The starting design is a 64-residue minibinder modelled against a bacterial enzyme, 2-amino-4-hydroxy-6-hydroxymethyldihydropteridine pyrophosphokinase. All structures here are predictions, and each binding outcome is computed from them rather than measured.

Target sequence: MRPDDPVRAFVGLGGNEGDVEITLTEALWAVDALPQTSIRRQSAVYRTPAWGRTDQPDFLNAVVELQTRMVPRVLLDALMEIEQRFGRVRRAEDRWGPRVLDLDLLIYGEETLDEPGLNLPHPRLHERAFVLVPLAEIAPDLVVPGRGKVRDLLAAVDATGIEAIP

Starting binder: LPKDFKNKNLSEEEYEERDKIIMEFLIPGLRSGRFIEIKKAFLDLSVEEFREVAEAYRKYKRKQ

Co-folded model of the target and the binder:
């Protein structure tokens, strides 16, 4: 059943292959065009060093807050469809290569879900500085269900080297 | 929410120019978290208004 009022949801965006800023912009255009969905807030874009992989470009990451009437499964499927548009062509030589576009459903209202392919809050969100930094910019006092405040989660991780691009 | 531009029935060259201009504004807007503000400004332009913007933009690029 669709919610009667829009729900706050948070989506992480990232990539380090190709014209990443163009890709992220096109991805946000597609997200804002989803049925019954609009972007409410957007973080700056942050550069993240490629941890443990010295021969890869740095990642660019951002987080957006949506308002949506799409239910969690429908929203996730729509995000995966957008992600696939940018990664539809993969060659064998790219098996360990850079990522064109990642879209992660991070939070959907106060929902706690643990279903095949749908886990909310995103199970790795509290460990990922490249999510927490932009998320804390736009929602520092947001309580992540079962985990605590975004501000506190950020303080518990190493965010060294993550900086907003000018 | 409506996502379509008011500026329709452009030539192929005009659509290509439109997309180029929009992306040049949206990319810096993305960096600073102003994607929504900038997108709305372009969505609300009429064909005539967009053509005025495109002319001004061409003059700006020639000066760089």
């Amino acid at each position: 059943m669709r919610p009667d009022d829009p729900v706050r949801a948070f989506v992480g965006l990232g990539g380090n292959e190709g014209d990443v800023e163009i890709t992220l912009t096109e991805a946000l255009w597609a997200v804002d065009a989803l049925p019954q969905t609009s972007i409410r807030r957007q973080s700056a874009v942050y550069r993240t060093p490629a941890w443990g992989r010295t021969d890869q470009p740095d990642f660019l990451n951002a987080v957006v807050e949506l308002q949506t009437r799409m239910v969690p499964r429908v929203l996730l499927d729509a995000l995966m469809e957008i992600e696939q548009r940018f990664g539809r062509v993969r060659r064998a030589e790219d098996r360990w290569g850079p990522r064109v576009l990642d879209l992660d459903l991070l939070i959907y209202g106060e929902e706690t879900l643990d279903e095949p392919g749908l886990n909310l809050p995103h199970p790795r969100l509290h460990e990922r500085a490249f999510v927490l930094v932009p998320l804390a910019e736009i929602a520092p006092d947001l309580v992540v269900p079962g985990r605590g405040k975004v501000r506190d989660l950020l303080a518990a991780v190493d965010a060294t080297g993550i900086e907003a691009i000018p | 929410l409506p996502k379509d531009f008011k500026n329709k029935n452009l030539s192929e060259e005009e659509y290509e120019e439109r997309d180029k201009i929009i992306m040049e504004f949206l990319i810096p807007g993305l960096r600073s978290g102003r994607f929504i503000e900038i997108k709305k400004a372009f969505l609300d332009l009429s064909v005539e208004e967009f053509r005025e913007v495109a002319e001004a933009y061409r003059k700006y690029k020639r000066k760089q």

The binder's first helix lays Ile22, Met23, Leu26 and Ile27 along a target helix bearing Ile22, Thr25 and Trp29, with binder Leu30 and Arg31 reaching a neighbouring strand. From the second helix, Phe35 rests against target Leu28, Trp29 and Ile39, and Lys39 pairs with target Asp32. Each step makes replacements in the baseline, the best binder so far.

## Step 1

What does Leu30→Ala + Arg31→Phe do to binding? It reduces predicted binding, so the baseline stays.

Ala30 keeps a backbone hydrogen bond to target Gln42 but no longer reaches Leu24 or Val45. Phe31 finds nonpolar contacts, yet gives up arginine's salt bridge to target Glu21 and the hydrogen bonds to Val45 and Pro166. Either loss could be responsible.

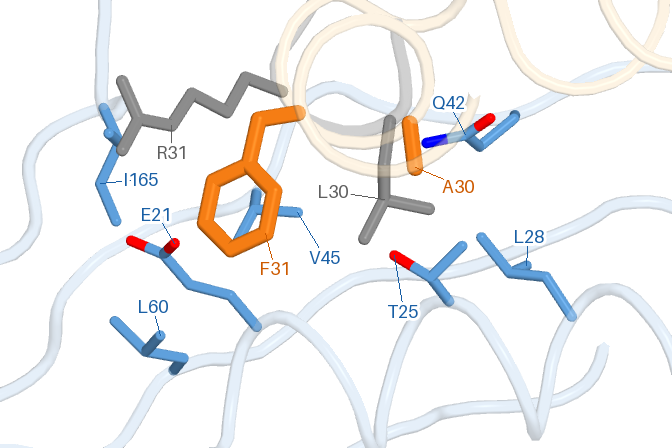
Leu30→Ala + Arg31→Phe near target Glu21, Gln42 and Val45, with old side chains gray, new ones orange and target residues blue. The close-ups each come from a single predicted structure, whose polar contacts are dashed; the text goes by what most predictions agree on, which may be fewer bonds.

## Step 2

Is Asn9→Gly an upgrade or a downgrade? A predicted upgrade, and it becomes the baseline.

Neither residue makes steady contact with the target, so the interface offers no explanation. Glycine may allow this loop a more comfortable backbone conformation.

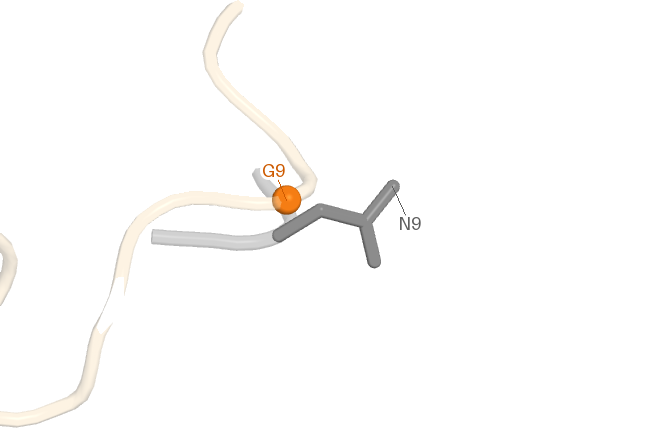
Asn9→Gly, with no target residue close enough to draw.

## Step 3

Does Asp19→Phe + Phe50→Met improve on the baseline? Yes, in the prediction, and both replacements carry forward.

Binder position 19 loses its contact with target Trp29. In the third helix, Met50 settles against target Thr25 and Trp29, where Phe50 had no steady contact. A flexible, nonpolar chain plausibly suits that surface, but the whole binder also shifts, so credit cannot be assigned yet.

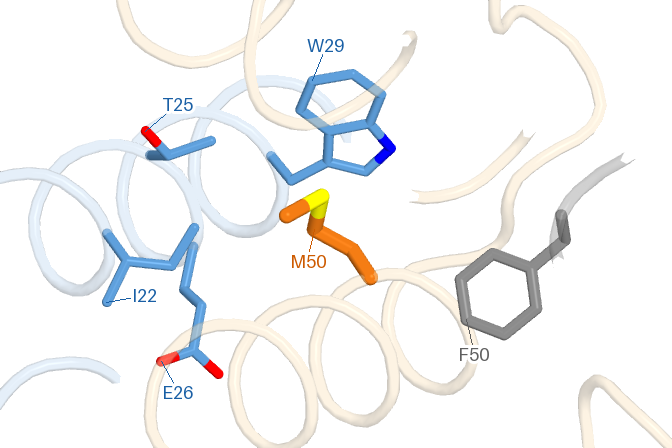
Phe50→Met near target Thr25 and Trp29, with the old binder laid onto the new pose.

## Step 4

What follows from Leu26→His + Phe35→Val? Decline, and the predicted drop is steep. The baseline stays.

The variant has no reliably modelled placement. Binder Leu26 had covered target Thr25 and Trp29, while Phe35 spanned Leu28, Trp29, Asp32, Ile39 and Gln42. Histidine is more polar and valine much smaller, so either could undermine this largely hydrophobic patch.

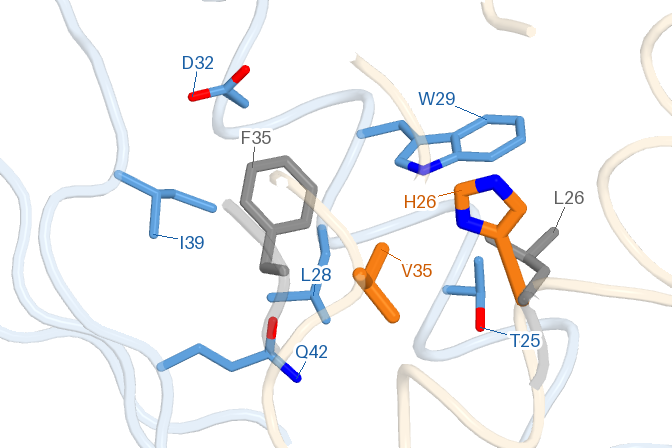
Leu26→His + Phe35→Val near target Thr25, Leu28, Trp29 and Ile39.

## Step 5

Is there any binding benefit from Lys39→Trp? None. It is a major predicted liability and is discarded.

Binder Lys39 lays its hydrocarbon stem against target Trp29 and offers its charge to Asp32. Tryptophan is bulky and cannot form that salt bridge, which may be why the model no longer docks the binder convincingly.

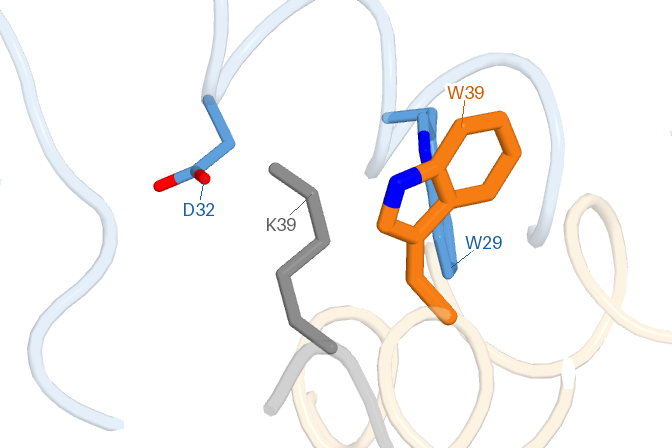
Lys39→Trp near target Trp29 and Asp32, with the variant laid onto the earlier pose.

## Step 6

How does Gly33→Ala + Arg34→Lys affect binding? Predicted binding falls sharply, and the baseline holds.

Binder Gly33 only grazes target Gln42, Ser43 and Ala44, and Arg34 brushes Gln42, yet the variant's placement becomes uncertain. Such light contacts explain little. Perhaps the turn between the binder's helices needs glycine's backbone freedom, though the lysine cannot be excused.

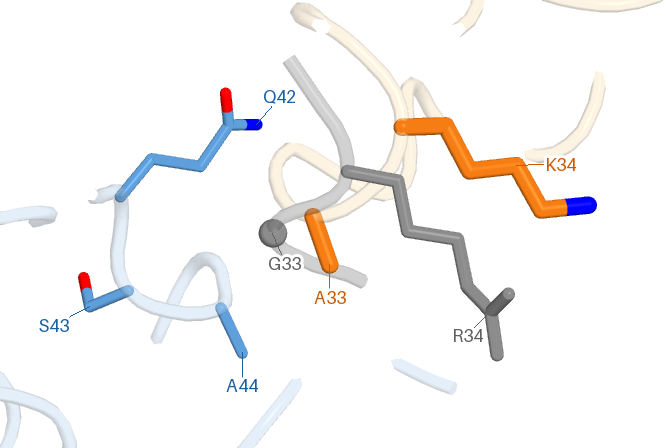
Gly33→Ala + Arg34→Lys beside target Gln42, Ser43 and Ala44.

## Step 7

Is Ser32→Thr + Phe35→Glu a move up or down? Far down, by prediction, so it is set aside.

No dependable pose emerges. Binder Ser32 had only skimmed target Ala44, making Phe35 the likelier loss: glutamate would bring a negative charge to nonpolar target residues and close to Asp32.

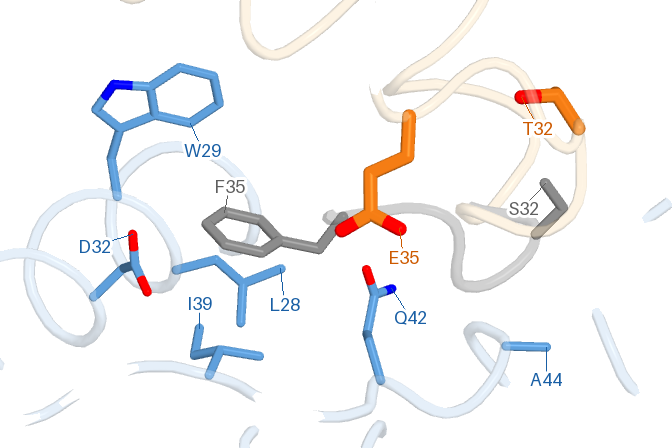
Ser32→Thr + Phe35→Glu near target Leu28, Asp32 and Ala44, with the variant laid onto the earlier pose.

## Step 8

Does Ile36→Val + Arg51→Ser beat the baseline? Yes, it is a predicted improvement and takes over.

The smaller Val36 touches target Ile39 as well as Arg40, which isoleucine already reached. Ser51 donates a hydrogen bond to target Glu26, which arginine merely brushed. Either could help, although the hydrogen bond does not persist in later models.

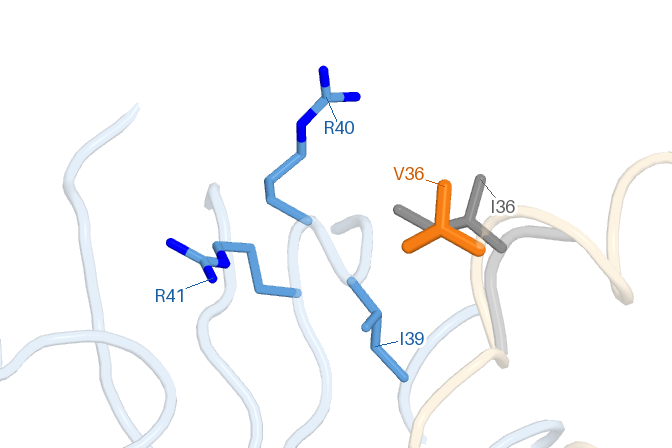
Ile36→Val beside target Ile39, Arg40 and Arg41.

## Step 9

What verdict describes the effect of Phe19→Ala + Asp44→Gly? Improvement, according to the model, and both join the baseline.

Neither binder position touches the target steadily, before or after, so contacts cannot account for this. Alanine favors helices and glycine accommodates loops, so the benefit may lie in the binder's own fold.

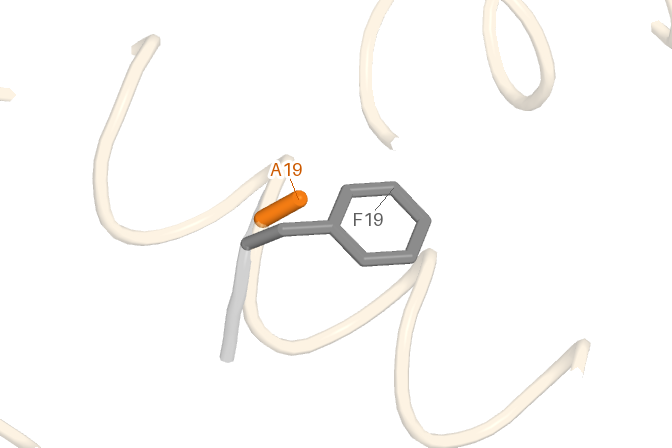
Phe19→Ala, with no target residue close enough to draw.

## Step 10

Does Met50→Phe bring any benefit? No, it is a predicted liability, and methionine stays.

Both side chains contact target Thr25, Glu26 and Trp29, but with the ring present, binder Leu26 loses its contact with Trp29. This lone reversal supports a role for Met50 in step 3, and suggests that a pliable chain shares the space better.

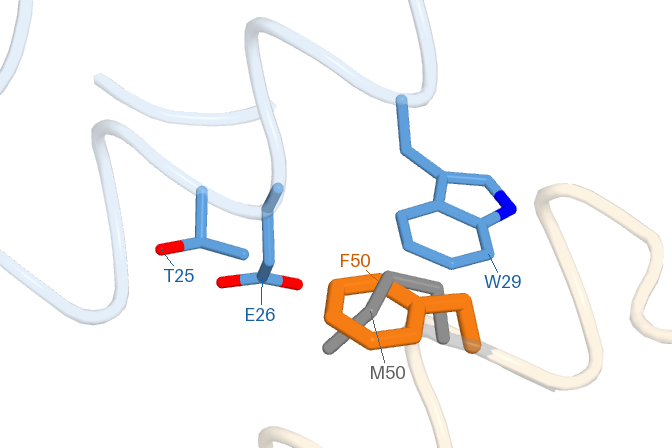
Met50→Phe against target Thr25, Glu26 and Trp29.

## Step 11

What is the consequence of Met50→Arg + Tyr57→Glu? Greatly reduced binding is predicted, leaving the baseline unchanged.

The model cannot settle on a placement. Binder Met50 had lain against target Trp29 and its neighbours, and Tyr57 against target Ile22. Putting charges at both probably spoils the third helix's packing, in unknown shares.

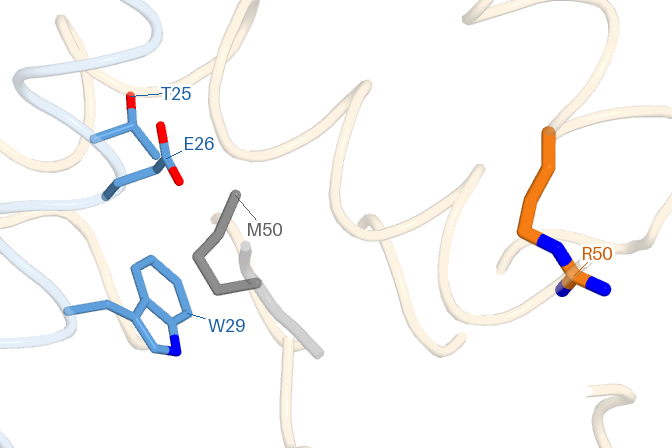
Met50→Arg near target Thr25, Glu26 and Trp29, with the variant laid onto the earlier pose.

## Step 12

Does Ala54→Arg count as an upgrade or a downgrade? A large predicted downgrade, so alanine remains.

Binder Ala54 sits against target Glu26. Arginine forms a salt bridge there and also reaches target Ile22 and Phe86. However, binder Arg58 loses its own contacts with Glu26 and Ile22, and binder Leu45 leaves target Trp29. The long side chain appears to displace existing interactions.

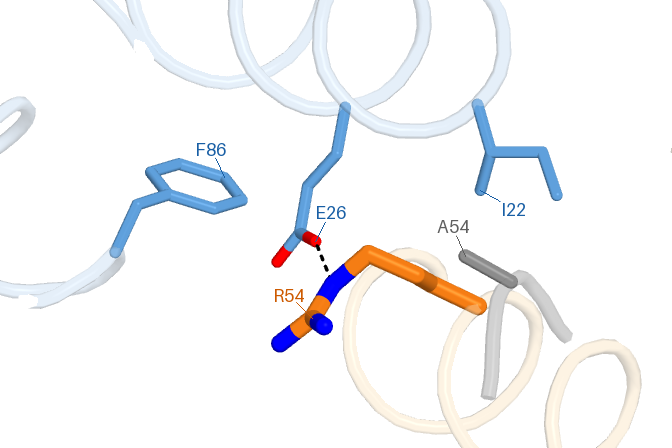
Ala54→Arg among target Ile22, Glu26 and Phe86.

## Step 13

Is Ser51→Arg + Lys61→Arg better than the baseline? No, it is predicted to be on par and is not adopted.

Arg51 comes near the like charge of target Arg85, and Arg61 loses lysine's salt bridge to target Asp19. Neither seems costly, suggesting that both binder positions are tolerant.

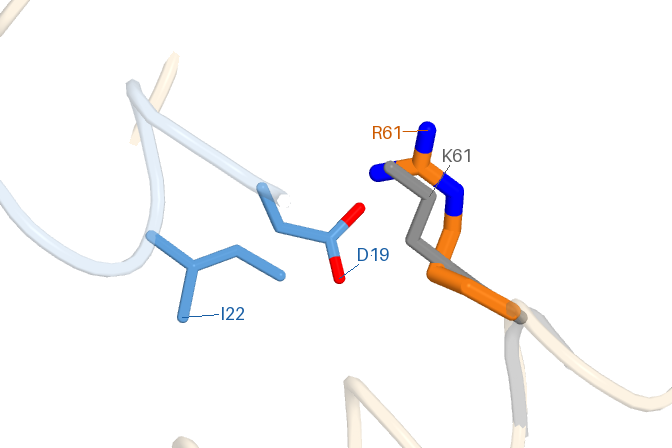
Lys61→Arg near target Asp19 and Ile22.

## Step 14

Put briefly, how does Met50→Phe + Ala54→Arg fare? It gives a severe predicted decline, and the baseline stands.

Each replacement was unfavorable alone, and pairing them rescues neither. Arg54 again bridges to target Glu26, while binder Lys39, Val47 and Arg58 lose packing against target Trp29, Ala30 and Ile22, respectively. Crowding is again a plausible cause.

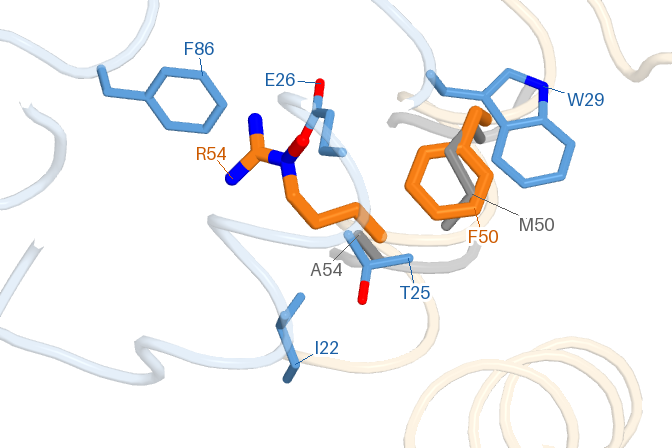
Phe50 and Arg54 from Met50→Phe + Ala54→Arg, near target Ile22, Glu26 and Trp29.

## Step 15

Is anything gained from Gly33→Ser + Ser51→Thr? No, the predicted cost is heavy, and neither is kept.

Ser33 grazes the same target residues as glycine, and Thr51 loses serine's faint contact with target Glu26. Near the turn, binder Arg31 loses its backbone hydrogen bond to target Val45, and Phe35 its packing on Gln42. Together with step 6, this casts suspicion on replacing Gly33, without isolating it.

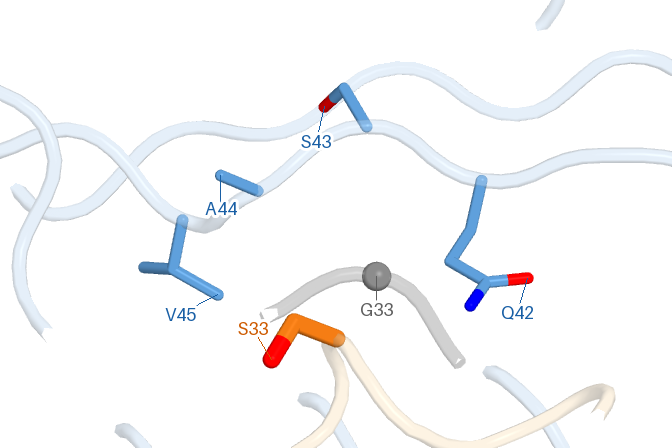
Gly33→Ser beside target Gln42, Ser43, Ala44 and Val45.

## Step 16

How does binding respond to Val36→Asp + Ser51→Arg? It is predicted to weaken greatly, so the baseline continues.

Asp36 hardly reaches target Ile39 and loses valine's contact with Arg40. Arg51 touches target Glu26 and again approaches Arg85, but it was tolerated in step 13. The likelier problem is a charge replacing nonpolar contact with the target strand.

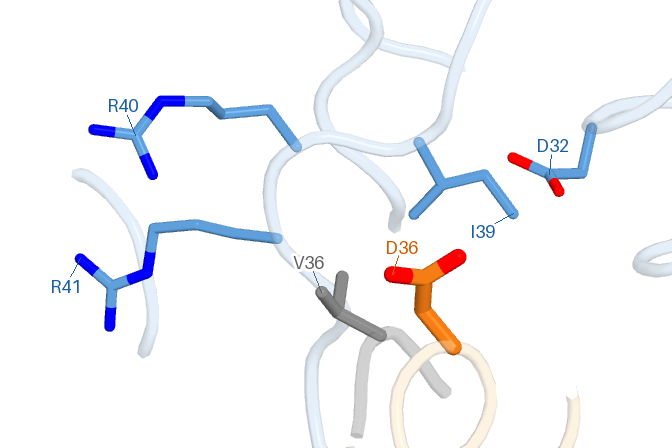
Val36→Asp near target Asp32, Ile39 and Arg40.

## Step 17

Which way does Phe35→Leu + Tyr57→Asp move binding? Sharply downward in the prediction, and the pair is dropped.

The binder shifts, with Leu35 touching only target Thr25 in place of phenylalanine's broad footprint. Asp57 loses tyrosine's contact with target Ile22. Hydrophobicity alone may be insufficient at binder position 35, but two aromatic rings disappear together here.

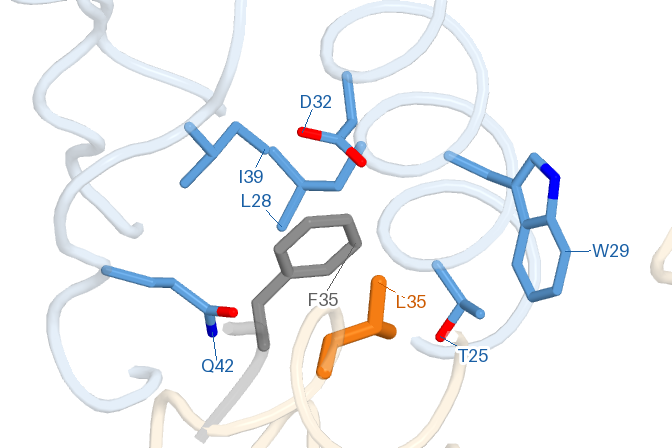
Phe35→Leu near target Thr25, Leu28, Trp29 and Ile39.

## Step 18

Is Ser51→His + Lys61→Leu an improvement? No, predicted binding is about level, and the baseline is retained.

His51 hydrogen-bonds to target Glu26. Leu61 forfeits the salt bridge to target Asp19, but binder Arg58 picks one up, perhaps compensating.

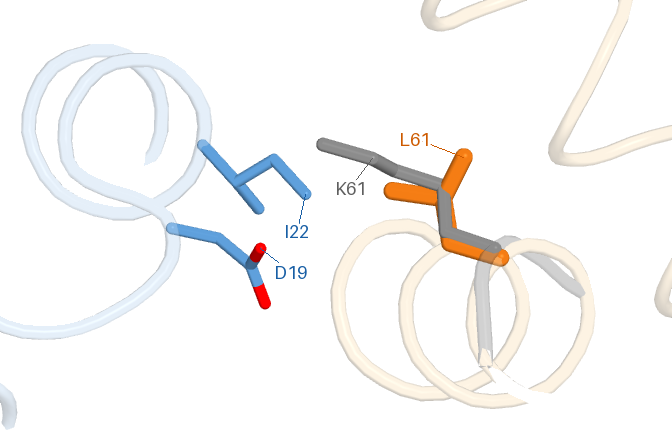
Lys61→Leu near target Asp19 and Ile22.

## What the target wants

The best design is the one from step 9, with a confidently modelled interface and far better predicted binding than the start. Its net changes are Asn9→Gly + Asp19→Ala + Ile36→Val + Asp44→Gly + Phe50→Met + Arg51→Ser.

Final binder: LPKDFKNKGLSEEEYEERAKIIMEFLIPGLRSGRFVEIKKAFLGLSVEEMSEVAEAYRKYKRKQ

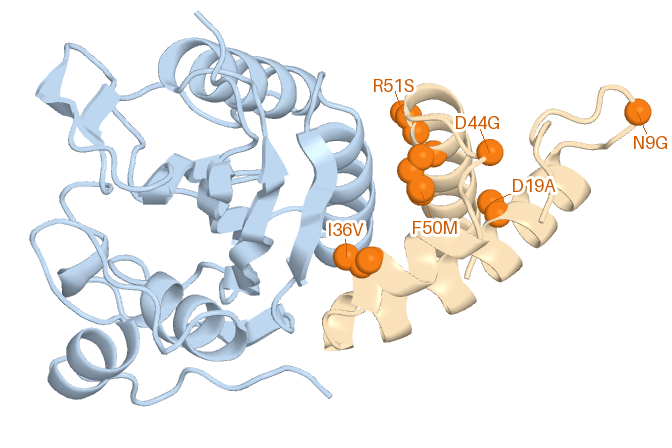
The final complex, with the target pale blue, the binder pale orange and side chains that differ from the start as orange spheres.

The predictions favor a nonpolar surround for target Trp29, supplied by binder Leu26, Phe35, Phe42, Leu45 and a flexible Met50. Binder Val36 extends the packing to target Ile39, and Tyr57 covers target Ile22. Around this, positive binder residues meet target acids: Lys39 with Asp32, Arg31 with Glu21, and Arg58 with Glu26. Single replacements support Lys39, Met50 and a small residue at 54, while the case for Leu30, Arg31, Gly33, Phe35 and Tyr57 comes from paired ones. Binder positions 51 and 61 appear more forgiving.

The models argue against putting charges at the binder's nonpolar contacts, shrinking Phe35 or adding a side chain at Gly33. They also disfavor a long residue at 54, even when it brings a new salt bridge.